Biochemist: The target is a DUF4174 domain-containing protein from an unclassified Congregibacter.

Target sequence: MKKFLFALLSICVAATVSAQNSDLLTDLHELRWEYRILVVNEPEAPQELIVRLQDNAEALNERRLAWFMISGNELRSNYVGPVANELRNNILLRLDPAVNDVILMGLDGGVKARGDEIDLEALYGTIDAMPMRRSELRK

Starting nanobody, numbered sequentially: QVQLQESGGGLVQAGGSLRLSCAASGSTISNYEVGWYRQAPGKQRELVAVILETRINYADSVKGRFTISRDNAKNTVYLQMDSLRPEDTAVYYCNAISYSGDGGDYWGQGTQVTVSS

Predicted starting complex, target first:
Amino acid sequence: MKKFLFALLSICVAATVSAQNSDLLTDLHELRWEYRILVVNEPEAPQELIVRLQDNAEALNERRLAWFMISGNELRSNYVGPVANELRNNILLRLDPAVNDVILMGLDGGVKARGDEIDLEALYGTIDAMPMRRSELRK
Amino acid sequence: QVQLQESGGGLVQAGGSLRLSCAASGSTISNYEVGWYRQAPGKQRELVAVILETRINYADSVKGRFTISRDNAKNTVYLQMDSLRPEDTAVYYCNAISYSGDGGDYWGQGTQVTVSS
């Protein structure tokens, strides 16, 4: 499935640049099986939170965590790929988050935890207890 | 595996109504989160309505005019579109996602809705 798709896309990628536009992230469920996801909606101190997340980038990246922070009309993320203009609204529709919601989604795209503040140690503990994470660690 | 087939699109005057159907086969639609997307020419695909296990959400642009519903006996999800506007003109796609089952992400082929002024 992914292997066959990669083979077909490899032929197209050898032809080149238009693959960038077809890679726009439109919905978070497109990241399933590649990233765990943290959604933070309307946090009280968004700049302080971004600094904390950036300061912990190695630990977050090692867990394959993509974070998305919604503040007003802005969407911030550590996701490095191109993002569709509709992504912010599509997140809001799929998750319907309250102000201050912190939502953790597993690799399967399912919500695994929900709270109203970020505790990074608790976040790591929750991720590290997941079956697919435990399998990753045994490698 | 689920296969999705949209129907019910067509040409309608502004202020009119249409009901779109997303008929599922191969699996039970209630096992999925189902959304209706639309894509107008030259625009990115946008989610306009979603039916989840316990809740329904709408994009602000369609809230109060569109209604999503599910009929489990017919294995079908509907989008009732009322008070249609020319800006609702798009191809409408049904999407079904399973987070806990087969992990699948399934799309219909789309149905055209054209709203004339």
């Amino acid at each position: 499935m992914k292997k066959f798709l990669f083979a077909l896309l490899s032929i197209c990628v050898a032809a080149t640049v238009s693959a960038q536009n077809s890679d726009l992230l439109t919905d978070l469920h497109e990241l399933r099986w590649e990233y765990r996801i943290l959604v933070v909606n309307e946090p009280e101190a968004p700049q302080e939170l971004i600094v904390r997340l950036q300061d912990n980038a190695e630990a977050l990246n090692e867990r394959r965590l993509a974070w998305f922070m919604i503040s007003g009309n802005e969407l911030r993320s550590n996701y490095v790929g191109p993002v569709a203009n509709e992504l912010r609204n599509n997140i809001l529709l799929r998750l319907d988050p309250a102000v201050n919601d912190v939502i953790l989604m597993g690799l399967d795209g399912g919500v695994k935890a929900r709270g109203d503040e970020i505790d990074l140690e608790a976040l790591y503990g929750t991720i590290d207890a997941m079956p697919m994470r435990r399998s990753e660690l045994r490698k | 595996q689920v296969q999705l087939q949209e129907s019910g699109g067509g040409l309608v005057q502004a202020g009119g109504s249409l009901r779109l159907s997303c008929a599922a086969s191969g699996s039970t639609i209630s096992n999925y989160e189902v959304g209706w997307y639309r894509q107008a020419p030259g625009k990115q695909r946008e989610l306009v309505a979603v039916i989840l296990e316990t809740r329904i959400n709408y994009a602000d642009s369609v809230k109060g005019r569109f209604t999503i519903s599910r009929d489990n006996a017919k294995n079908t999800v509907y989008l009732q579109m009322d008070s249609l506007r020319p800006e609702d003109t798009a191809v409408y796609y049904c999407n079904a996602i399973s987070y806990s089952g087969d992990g699948g992400d399934y799309w219909g082929q789309g149905t055209q809705v054209t709203v004339s002024s």

Structural biologist: Nothing here is measured in a lab; the structures and the effects of the edits all come from computer predictions.

Biochemist: What does Val50Thr do in the binder's CDR2?

Structural biologist: Predicted affinity decreases sharply. Val50 rests against target Arg94, and with threonine no reliable binding mode emerges. The two are similar in size, so this spot probably needs a nonpolar surface against the arginine.

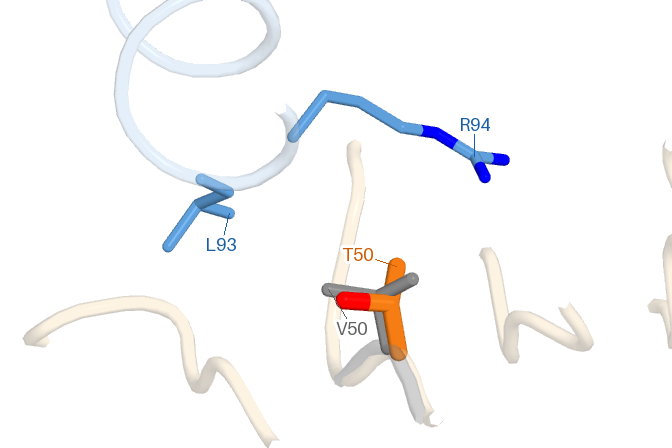
Val50Thr overlaid on the template's pose near target Leu93 and Arg94, with the old side chain gray, the new one orange and target residues blue. These views use one predicted model apiece and draw its polar contacts as dashes; only those that persist from model to model count as bonds in the text.

Biochemist: And Asn57Gln/Ile97Tyr, in CDR2 and CDR3?

Structural biologist: The pair is computed to be very unfavorable, leaving the complex uncertain. Asn57 hydrogen-bonds to the target's Leu93 backbone, while Ile97 lies against target His29 and Arg94. Glutamine may overreach, or tyrosine may crowd its neighbors.

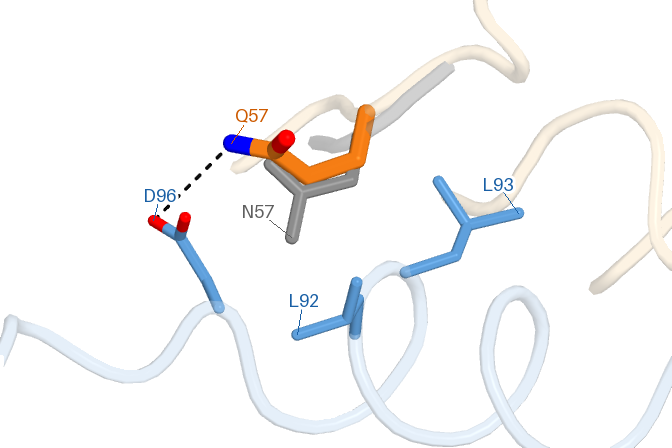
Asn57Gln with target Leu92, Leu93 and Asp96.

Biochemist: What about Ser98Glu/Tyr99Gln in CDR3?

Structural biologist: Predicted affinity falls steeply. In the template, Ser98's backbone bonds to target Arg32, and Tyr99 covers target Gly109 and Gly110. Losing that flat ring or disturbing the loop could matter, but the variant's placement is too uncertain to tell.

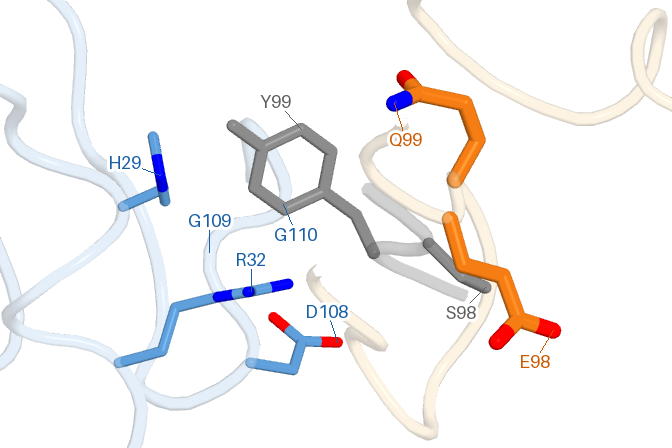
Ser98Glu/Tyr99Gln with target His29, Arg32, Asp108, Gly109 and Gly110.

Biochemist: How does Arg55Tyr/Gly103Asp fare?

Structural biologist: It is computed to be strongly unfavorable, with no dependable docking. Tyrosine removes the positive charge Arg55 holds against target Asp96. Gly103 bonds to target Arg32 through its backbone, perhaps in a shape that suits only glycine. Either edit could be responsible.

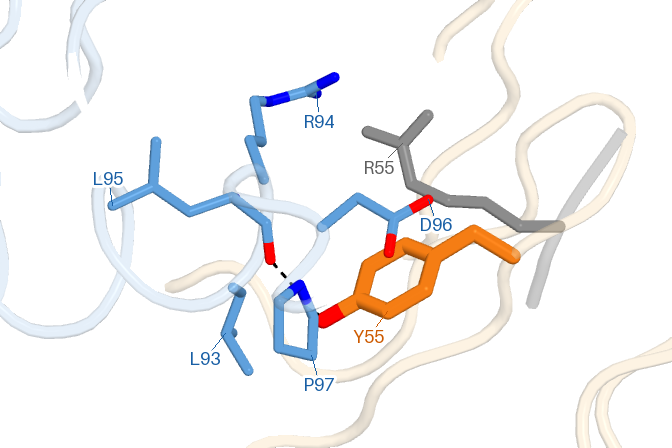
Arg55Tyr with target Leu93, Arg94 and Asp96.

Biochemist: And Asp105Ser alone, in CDR3?

Structural biologist: There is a large decrease in predicted affinity. Asp105 hydrogen-bonds to target His29, near target Arg32. Serine is shorter and neutral, and the model can no longer place the binder convincingly.

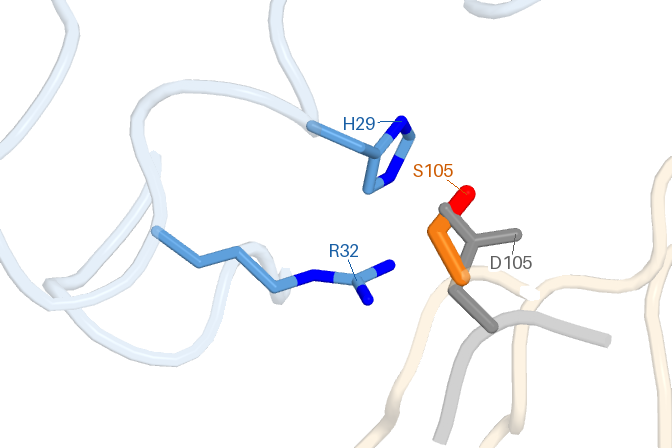
Asp105Ser with target His29 and Arg32.

Biochemist: What happens with Asp105Asn?

Structural biologist: That too is computed to be very unfavorable, and the pose is again doubtful. Asparagine keeps aspartate's size and can still hydrogen-bond, which suggests the negative charge is what counts beside target His29 and Arg32.

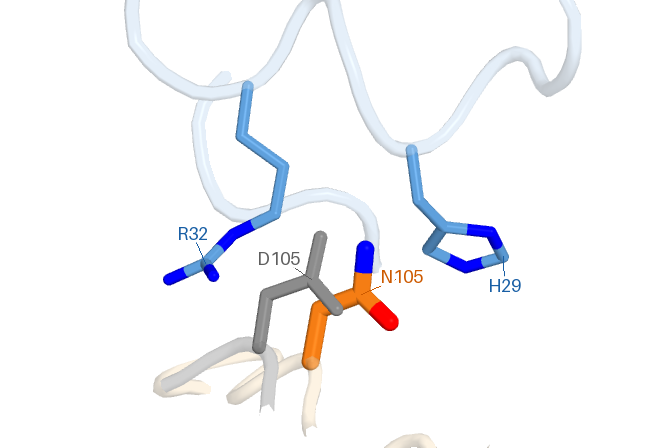
Asp105Asn with target His29 and Arg32.

Biochemist: Next door, what about Gly104Asp?

Structural biologist: Predicted affinity increases, and this becomes the template. Asp104, like the glycine, only grazes target Arg32, but binder Asp105 now forms a salt bridge with it. Framework Gln44 and Arg45 gain backbone hydrogen bonds to target Glu86 and Asn90, while Tyr99 leaves the target's two glycines. The benefit seems indirect.

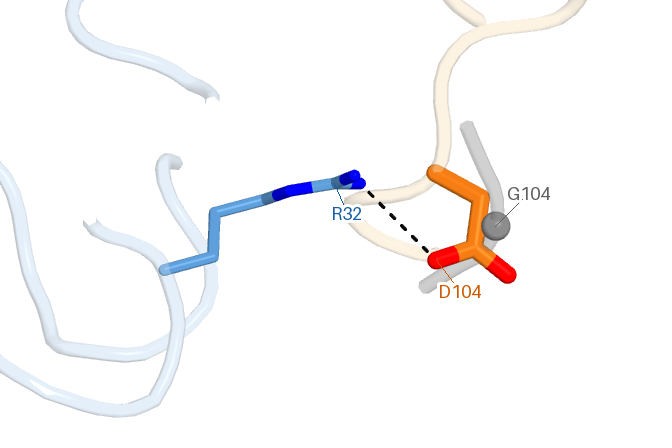
Gly104Asp with target Arg32.

Biochemist: On that template, what does Gly101Leu/Gly103Pro do?

Structural biologist: Predicted affinity drops substantially. Leu101 only skims the target. Pro103 keeps the backbone bond to target Arg32 and adds contact with target Trp33, but binder Arg45 loses its bond to Asn90. Despite the new contacts, replacing both glycines may restrict CDR3 too much.

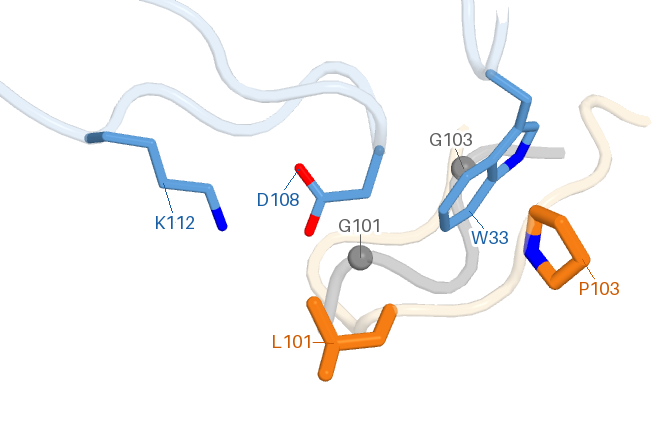
Gly101Leu/Gly103Pro with target Trp33, Asp108 and Lys112, the template overlaid on the new pose.

Biochemist: And Ala59Ile/Gly103Tyr?

Structural biologist: This is computed to be highly unfavorable, with no credible arrangement. Ala59, in CDR2, just brushes target Leu93, while tyrosine adds bulk where Gly103 meets target Arg32. Every replacement of Gly103 accompanies a large loss, suggesting glycine matters, though none comes alone.

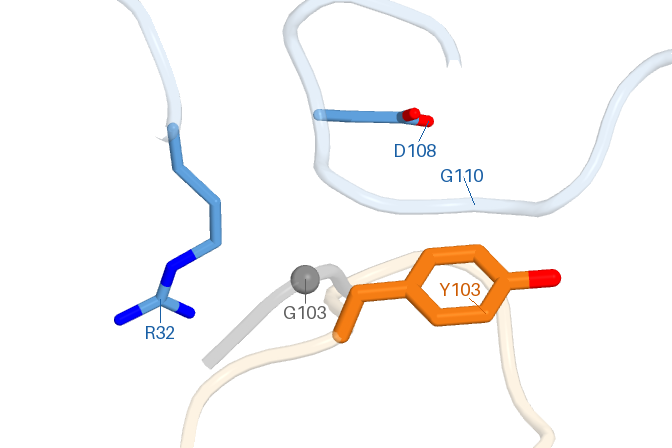
Gly103Tyr overlaid on the template's pose near target Arg32, Asp108 and Gly110.

Biochemist: What does Asp105Ser do with Asp104 present?

Structural biologist: Predicted affinity again decreases greatly, and the docking turns unreliable. Serine cannot make Asp105's salt bridge to target Arg32, and the neighboring aspartate apparently cannot substitute.

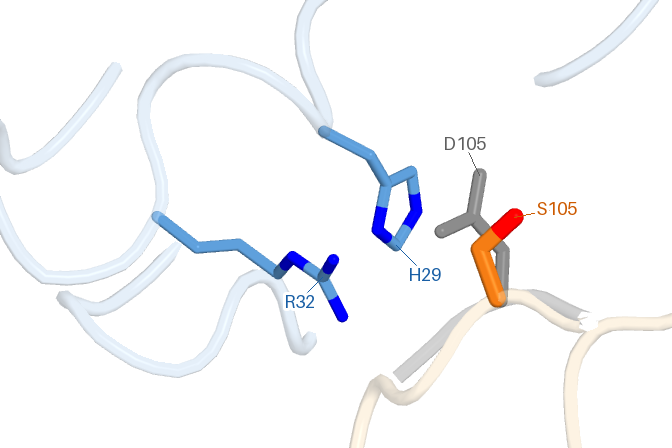
Asp105Ser overlaid on the template's pose near target His29 and Arg32.

Biochemist: How about Ile56Thr/Asp104Gly?

Structural biologist: The combination is computed to be unfavorable. Position 56 has no lasting target contact either way. With glycine back at 104, the backbone bonds from binder Gln44 and Arg45 to target Glu86 and Asn90 disappear. That mirrors Gly104Asp, making the reversion the likelier cause.

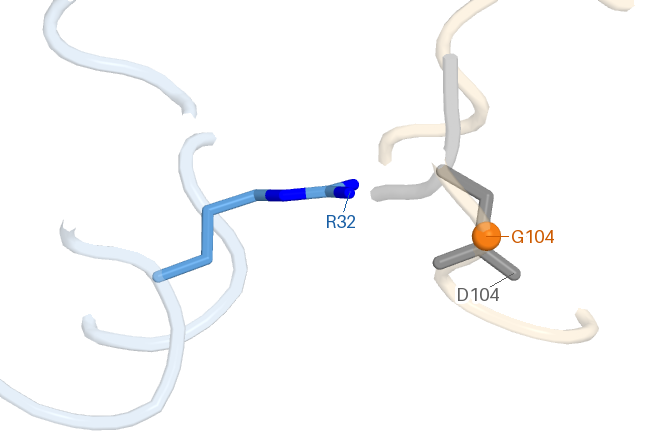
Asp104Gly with target Arg32.

Biochemist: And Tyr58Thr/Ile97Arg?

Structural biologist: Predicted affinity increases, so both edits enter the template. Position 58 stays marginal beside target Leu93. Where Ile97 leans on target His29, Arg97 also hydrogen-bonds to it and forms a salt bridge with target Asp27, despite the nearby positive charge of target Arg94. Binder Ser100 gains a backbone pairing with target Val111, while the Gln44 and Arg45 backbone bonds go. Arginine's reach and charge offer a plausible explanation, though Thr58 may contribute.

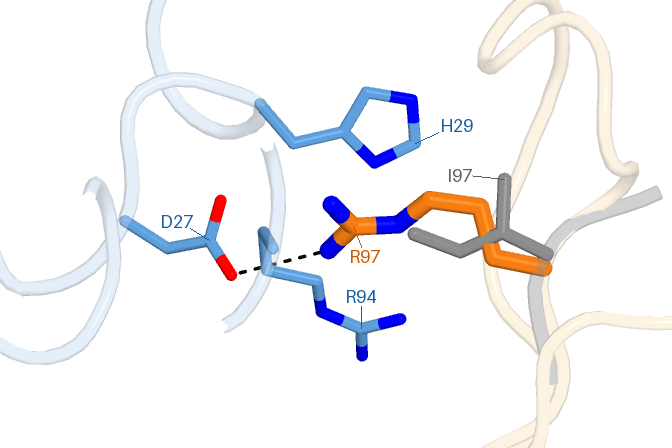
Ile97Arg with target Asp27, His29 and Arg94.

Biochemist: From there, what about Leu52Thr/Arg97Ile?

Structural biologist: Predicted affinity falls a long way, and no trustworthy pose remains. Isoleucine cannot bridge to target Asp27, and threonine shrinks the nonpolar surface that CDR2's Leu52 lays against target Arg94 and Asp96. Earlier templates tolerate Ile97, so the reversion may be only part of it.

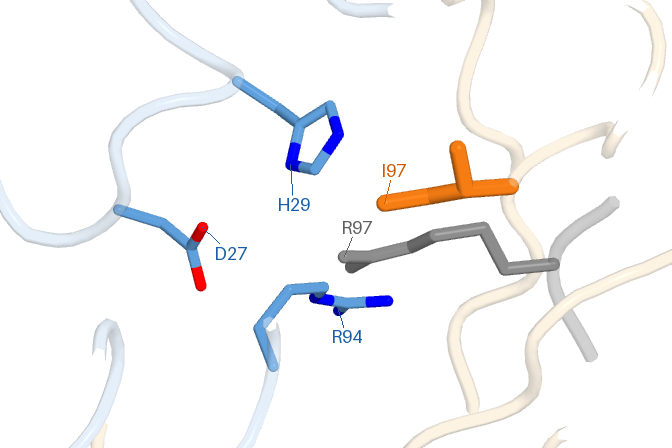
Arg97Ile with target Asp27, His29 and Arg94.

Biochemist: What does Arg97Tyr/Asp104Thr give?

Structural biologist: It is computed to be very unfavorable. Tyr97 gives up target Asp27, His29 and Arg94 to lie against Arg32. In this template Asp104 has a salt bridge to Arg32, which threonine loses, although Asp105 picks one up. The binder shifts, and its Leu52 and Arg55 leave target Asp96. Removing two charge pairs probably loosens the fit.

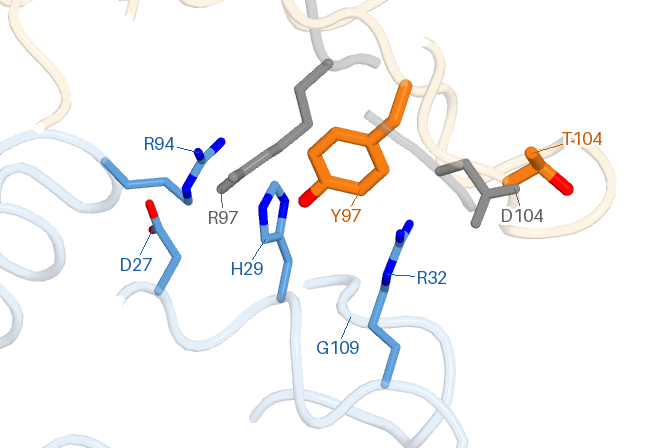
Arg97Tyr/Asp104Thr with target Asp27, His29, Arg32, Arg94 and Gly109.

Biochemist: And Thr58Ser/Ala59Leu?

Structural biologist: Predicted affinity increases, and both edits are kept. Ser58 remains peripheral, but Leu59 reaches beyond alanine to pack against target Asn89 and Leu93. Framework Gln44, Arg45 and Leu47 regain backbone bonds to target Glu86 and Asn90, though Leu52 leaves Arg94. Added hydrophobic contact is the likely reason, but the edits come together. The earlier loss with Ile59 could reflect its different branching or the accompanying Tyr103.

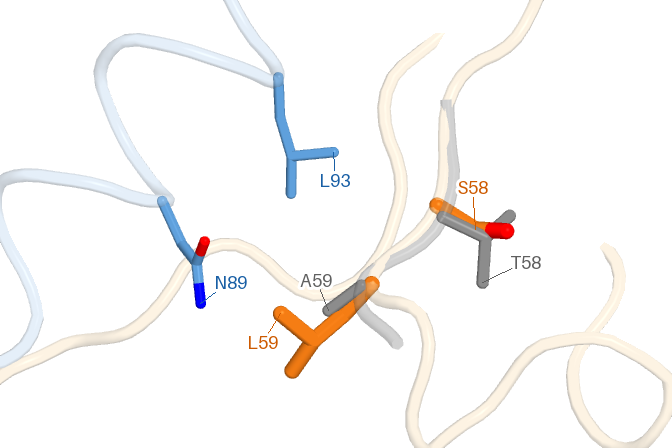
Thr58Ser/Ala59Leu with target Asn89 and Leu93.

Biochemist: Which design is best overall?

Structural biologist: That last variant, which carries Tyr58Ser/Ala59Leu/Ile97Arg/Gly104Asp relative to the start. Its predicted affinity is far higher, and its interface is modelled with confidence.

Final sequence: QVQLQESGGGLVQAGGSLRLSCAASGSTISNYEVGWYRQAPGKQRELVAVILETRINSLDSVKGRFTISRDNAKNTVYLQMDSLRPEDTAVYYCNARSYSGDGDDYWGQGTQVTVSS

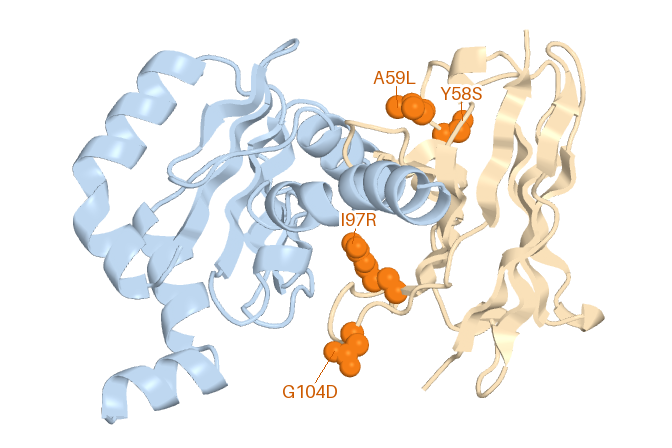
The final complex, with the target pale blue, the binder pale orange and side chains differing from the start as orange spheres.

Biochemist: So what does this target want from a binder?

Structural biologist: The predictions favor complementary charges: binder Glu33 against target Arg94, Arg55 against Asp96, Arg97 against Asp27, and aspartates at 104 and 105 beside Arg32 and His29. Binder Tyr37 and Asn95 add hydrogen bonds to Arg94, and Asn57 to the Leu93 backbone.

They also favor nonpolar side chains at binder positions 47, 50, 52 and 59, along the target stretch from Asn89 to Asp96, with framework residues 44 to 47 set against target Glu86 and Asn90. Position 58 appears permissive.

The clearest things to avoid are neutralizing Asp105 and putting polar threonine at 50. On weaker evidence from paired edits, the predictions also disfavor tyrosine at 97 and any replacement of Gly103.